# Design review: an antibody Fv against a C-deglycosylation enzyme beta subunit

Target, the beta subunit of a bacterial C-deglycosylation enzyme: MFDNYVFSENSCKNVLNKDGKIDGFQMKTLITYYRGVPVSMVHDVRVEVDGVEVPRESIKFSPNGEDYFTLDEMETVTTYRWEYGEEATVFVEREGGLSKGEHDVKLTTVLRVAYIPVPFEGTRTRKVVIE

Starting Fv: VH: QVQLQQSGPRLVRPSQTLSLTCAISGDSISGRNSLWSWIRQSPSRGLEWLGRTAVMFGGENDYAVSVKSRITVNPDTSRNQFTLQLNSVTPEDTALYYCAREYMYEYAIIFDYWGQGTLVTVSS VL: QSALTQPASVSGSPGQSITISCTGTSSDVGKRNRATWYQQHPDKAPKVLLYYVSKRASGVSSRFSGSKSGNTASLTISGLQAEDQADYHCSSRTSDGLDVFGGGTKLTVL

This is the structural model for those sequences.
Amino acid sequence: MFDNYVFSENSCKNVLNKDGKIDGFQMKTLITYYRGVPVSMVHDVRVEVDGVEVPRESIKFSPNGEDYFTLDEMETVTTYRWEYGEEATVFVEREGGLSKGEHDVKLTTVLRVAYIPVPFEGTRTRKVVIE
Amino acid sequence: QVQLQQSGPRLVRPSQTLSLTCAISGDSISGRNSLWSWIRQSPSRGLEWLGRTAVMFGGENDYAVSVKSRITVNPDTSRNQFTLQLNSVTPEDTALYYCAREYMYEYAIIFDYWGQGTLVTVSS
Amino acid sequence: QSALTQPASVSGSPGQSITISCTGTSSDVGKRNRATWYQQHPDKAPKVLLYYVSKRASGVSSRFSGSKSGNTASLTISGLQAEDQADYHCSSRTSDGLDVFGGGTKLTVL
């Protein structure tokens, strides 16, 4: 099922900022559709860590690993595309990132494609080990 | 085990409609991991994807630009089959026609099962 | 005229390595990870060899490898064997979900 596309295996890790401090964590996702879409068709992204949902405002989405958008910004982003077969990045702002040890990280993505009334929701949980 | 069985006429006159049927066994046309396509092959153009039906995505179809004005791909969920209709054919539509399943493989959707092929000749 | 450009034929001797090119555009092959290769023996339907540029399908020998640079994908067959004589097709998918194929390359093993 497309559930294996939702959360790329071994993709979840803490991220260093330019000052060398951990300012969040990221994971990779493949589009759960058979073609690319404009970013504006990504209806929602949700992340849970150990059963606790992260704040919506802490989530950023990048279709290309270079250009990052907040979830609110994405509604109007029609000129950037999430391409088929290309991993998008989900970044969660969190001082210190994930703590050392094992976590259950759940990623949910929701697409709302034009002319299709039912959104495409996919969810996948993975065990992540931070060393 | 997935099998795709093709049927339909092998000789079609110019200006008429080419119609082929692909019957599916071992999988459902409504399967969440599968899309269903027609592809043709000729010596001069090689493989040429013509179009697909994506039943799981509300029946949205996609067609190659070169044939978009003349092609229809129709699913028949009750018979677990899908058809190709190509209108107003010319001798340039002479080709070996395949139906194929598109399936979610590890990181990509690929054409993993193909029908046996139907050589369609368009001639007076 | 095919959407992707492949040489019409390539030949090699047993044990040699050969490379087949597939050139598309920035909207298909040039996009990340959008190259797939199929092998087709006479009177048979194509069978997937490589997908995602370089990943081998199940049961495919490590003698088959793939790479991409810019808008050109490459299939390399090392240690050429007689059974490798076949047609080889590249394919890609546009951002709009349209599939495109190359014209095919006939490999002759001499």

All structures and outcomes here came from prediction, not measurement. H: and L: mark the binder's heavy and light chains, and unprefixed residues belong to the target. Numbering runs sequentially along each chain.

The site lay mostly in loops and combined an aromatic surface (F2, Y5, Y33, Y34, Y84 and the strand residue F120) with the basic R35 and the acidic E83 and E86. In the starting model, the heavy chain covered most of the aromatics and formed salt bridges to R35, while the light chain met E83 and Y84.

## Round 1: L:K31Y

L:K31Y, in CDR-L1, ranked higher than the start and became the baseline, the design on which further edits were made. The lysine had only grazed E83 and E86, whereas the tyrosine lay against E83 and hydrogen-bonded to it. That closer fit probably mattered more than a loosely placed positive charge. Elsewhere, H:M104 gained contact with Y84, while H:R52 and H:D62 lost interactions with Y34 and H:E60 lost its salt bridge to R35.

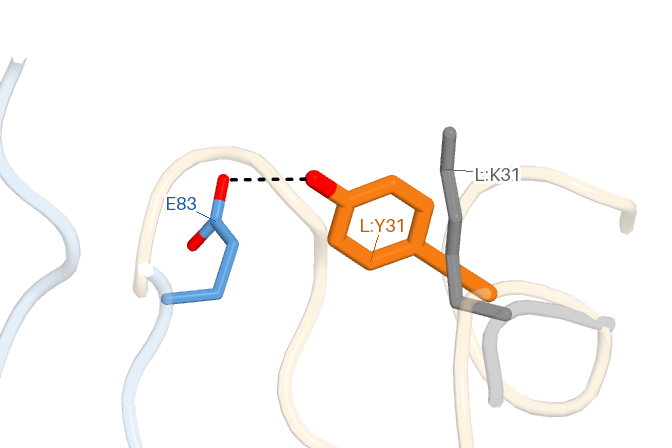
L:K31Y beside E83, with the old binder laid onto the new pose, the old side chain gray, the new one orange and the target blue. The close-ups each come from a single predicted structure, whose polar contacts are dashed; the description keeps to bonds found in a majority of the models.

## Round 2: L:R32N

L:R32N was predicted to diminish binding and was dropped. This CDR-L1 arginine had rested against E83 and E86, forming a salt bridge with the latter. The shorter, neutral asparagine kept only the packing against E86, suggesting that the acidic patch rewarded both reach and charge here.

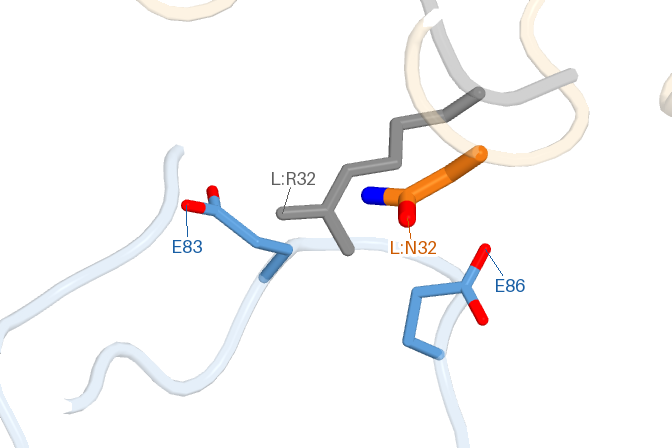
L:R32N with target residues E83 and E86.

## Round 3: L:Y52T

With L:Y52T in CDR-L2, the design ranked lower, so the tyrosine stayed. It had hydrogen-bonded to the backbone of G85, which threonine was apparently too short to reach. CDR-H3 contacts shifted too: H:Y107 gained F2, Y5 and a hydrogen bond to the I31 backbone, but H:M104 lost Y84 and H:I109 lost both Y34 and Y84. The local and distant losses may both have contributed.

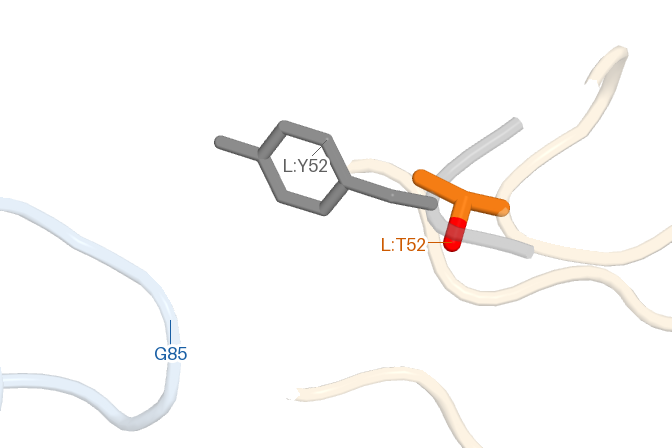
L:Y52T with target residue G85.

## Round 4: H:E106D

H:E106D left the ranking essentially unchanged and was not kept. Both acids sat against Y5 from this CDR-H3 position. The variant lost a hydrogen bond from the residue's backbone to Y84, at no evident cost.

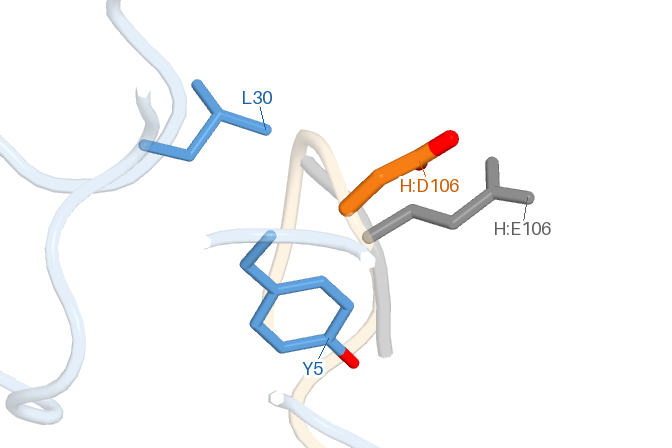
H:E106D with target residues Y5 and L30.

## Round 5: H:E106P

H:E106P was predicted to boost binding and joined the baseline. Like aspartate, proline kept the Y5 contact and gave up the backbone hydrogen bond to Y84. The backbone of L:D96 also lost its bond to R35. No new contact explained the gain, but an uncharged, nonpolar side chain may have suited the Y5 ring better than either acid.

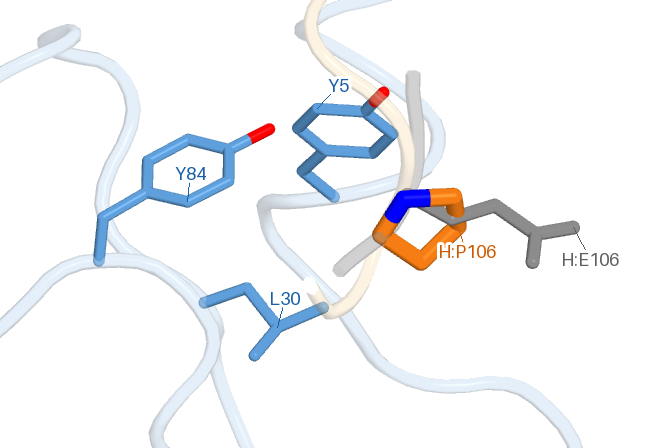
H:E106P with target residues Y5, L30 and Y84.

## Round 6: H:Y105I

H:Y105I ranked level with the baseline and was set aside. The backbone of this CDR-H3 residue kept its hydrogen bond to Y84 and added one to Y5, while H:Y107 came against E87. Position 105 engaged the target through its main chain, which may explain why the ring was dispensable.

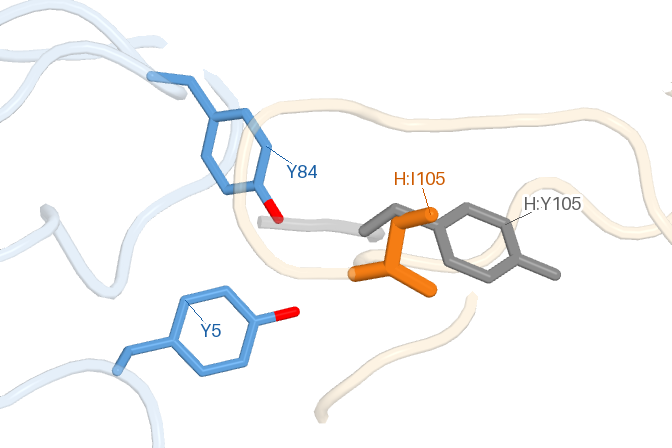
H:Y105I with target residues Y5 and Y84.

## Round 7: L:G97D

The L:G97D variant was expected to be a stronger binder and became the baseline. In CDR-L3, the glycine had made no lasting contact, whereas aspartate leaned on R35 and hydrogen-bonded to the backbone of G36. These gains apparently outweighed the cost of bringing a negative charge near E83.

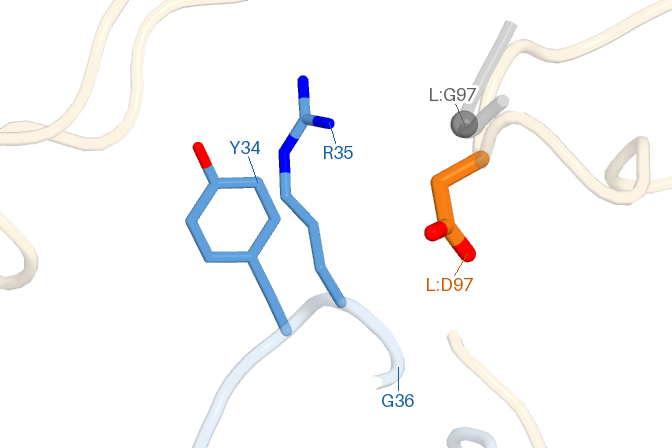
L:G97D with target residues Y34, R35 and G36.

## Round 8: H:M56Y

H:M56Y, in CDR-H2, ranked higher and was carried forward. Neither methionine nor tyrosine touched the target consistently, so the contacts did not explain the result.

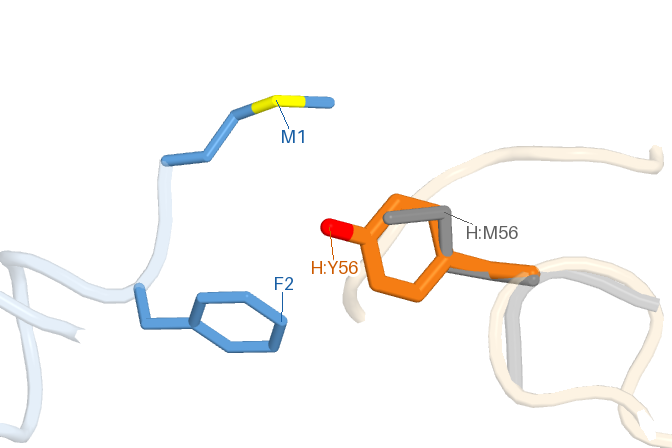
H:M56Y with target residues M1 and F2.

## Round 9: H:L35Y

H:L35Y was expected to give a far weaker binder and was discarded. Both side chains met Y34 from CDR-H1, and H:E60 even gained hydrogen bonds to Y33 and Y34, so the contacts alone did not account for the drop. The larger, more polar tyrosine may have fitted poorly in a space that suited leucine.

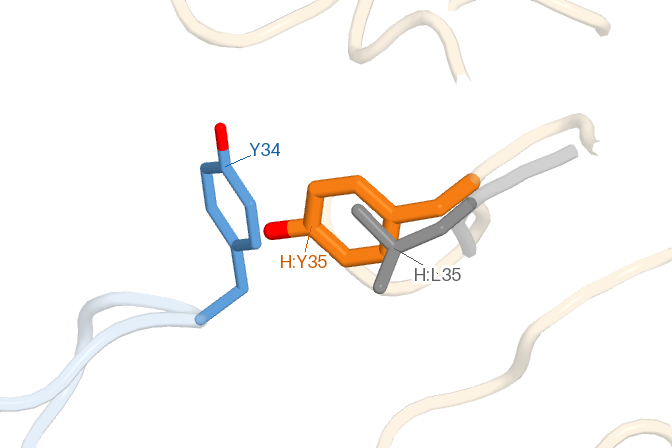
H:L35Y with target residue Y34.

## Round 10: H:Y107S

Predicted binding held steady with H:Y107S, and the baseline was retained. The CDR-H3 tyrosine had only skimmed Y84, G85 and E87, and serine still brushed Y84 and G85. The ring seemed to contribute little in this pose.

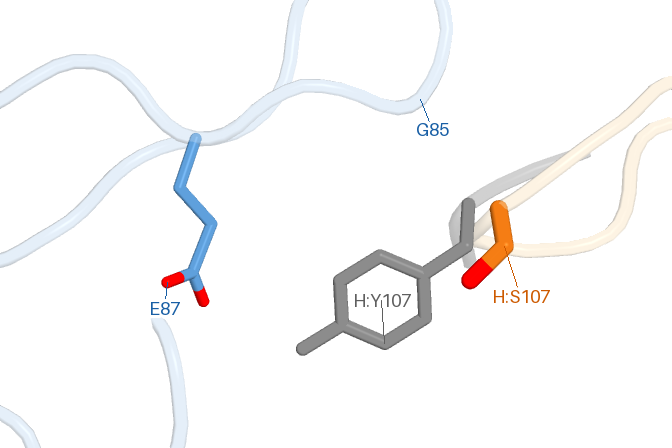
H:Y107S with target residues G85 and E87.

## Round 11: H:N33L

H:N33L made no clear difference to the ranking and was not adopted. In CDR-H1, asparagine's faint contact with Y5 gave way to leucine packing against F2. The hydrophobic pairing was chemically reasonable, but perhaps too peripheral to matter.

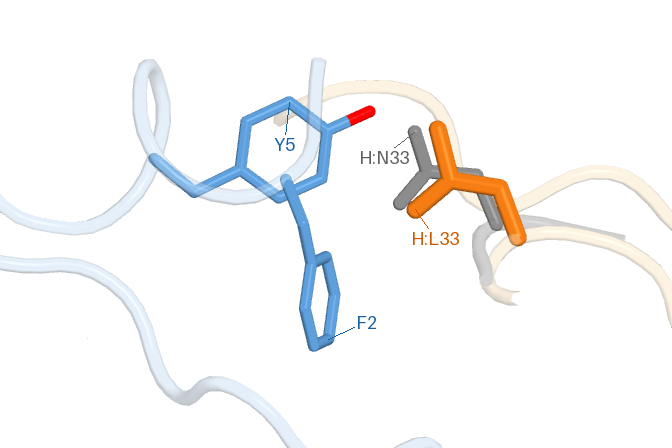
H:N33L with target residues F2 and Y5.

## Round 12: H:P106V

H:P106V ranked about the same as the baseline, so proline remained. Valine preserved the contact with Y5. Since the two nonpolar residues performed alike, as had the two acids, the gain in round 5 more likely reflected replacing the charge than any backbone constraint unique to proline.

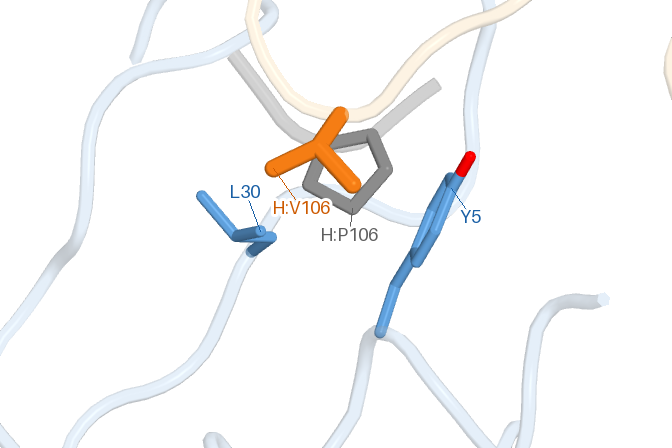
H:P106V with target residues Y5 and L30.

## Round 13: L:N33K

L:N33K was predicted to leave binding much as it was and was not kept. The CDR-L1 asparagine had lightly touched E86, but lysine found no stable partner, and L:R32 lost its packing against E83. Simply adding positive charge to this loop did not appear to be enough.

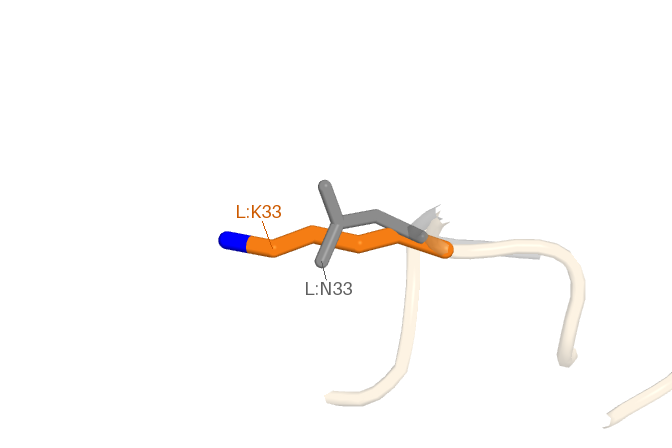
L:N33K, with no target residue close enough to be drawn.

## Round 14: L:R93Y

L:R93Y, in CDR-L3, ranked alongside the baseline and was left out. Tyrosine replaced a glancing contact with Y34 by a hydrogen bond to its backbone, and H:R32 gained one to the backbone of E121. Such bonds compete with water, which may be why they brought no net benefit.

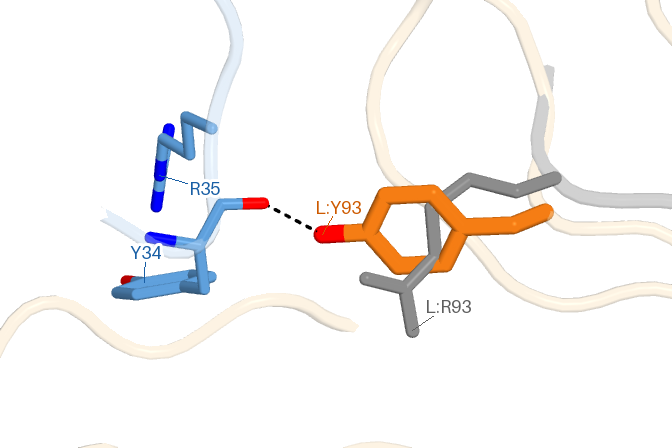
L:R93Y with target residues Y34 and R35.

## The combined edits: L:K31Y, H:E106P, L:G97D and H:M56Y

The best design was the baseline set in round 8. It carried these four edits, ranked far higher than the start and had a confidently predicted interface.

Final Fv: VH: QVQLQQSGPRLVRPSQTLSLTCAISGDSISGRNSLWSWIRQSPSRGLEWLGRTAVYFGGENDYAVSVKSRITVNPDTSRNQFTLQLNSVTPEDTALYYCAREYMYPYAIIFDYWGQGTLVTVSS VL: QSALTQPASVSGSPGQSITISCTGTSSDVGYRNRATWYQQHPDKAPKVLLYYVSKRASGVSSRFSGSKSGNTASLTISGLQAEDQADYHCSSRTSDDLDVFGGGTKLTVL

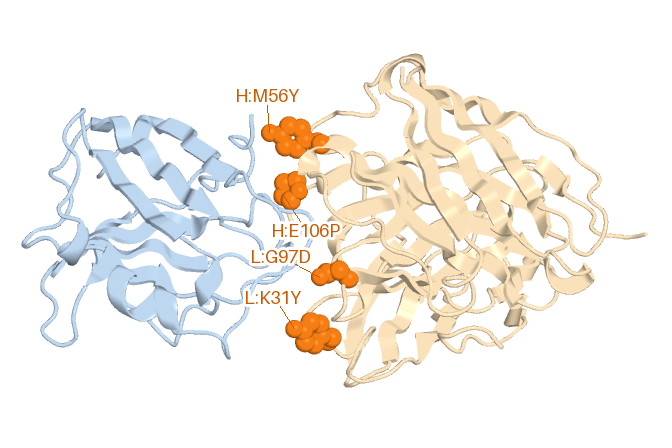
The whole final complex, with the target pale blue, the binder pale orange and the side chains that differ from the start as orange spheres.

## What the predictions favored

On the aromatic surface, the predictions favored hydrophobic side chains of suitable size. H:L35, H:A54, H:F57, H:M104 and H:I109 gathered around Y34, with H:F57 also reaching Y33 and F120, and H:M104 and H:I109 reaching Y84. Against Y5, H:106 did best with a nonpolar residue, proline or valine. Tyrosine was preferred to methionine at H:56, for reasons the contacts left open.

At the charged loops, they favored polar groups long enough to reach a specific partner: tyrosine at L:31 for E83, arginine at L:32 for E86, and aspartate at L:97 for R35 and the G36 backbone. Salt bridges from L:R34 to E83 and from H:D62 to R35 were present in both the starting and final models, though neither position was varied. Tyrosine was also preferred at L:52, even though its bond to G85 was not among the final contacts.

The predictions argued most strongly against tyrosine in place of H:L35, and also against shortening L:R32 or L:Y52 and leaving an acid at H:106. The edits tried at H:33, H:105, H:107, L:33 and L:93 were tolerated but offered no predicted advantage, even when they added contacts.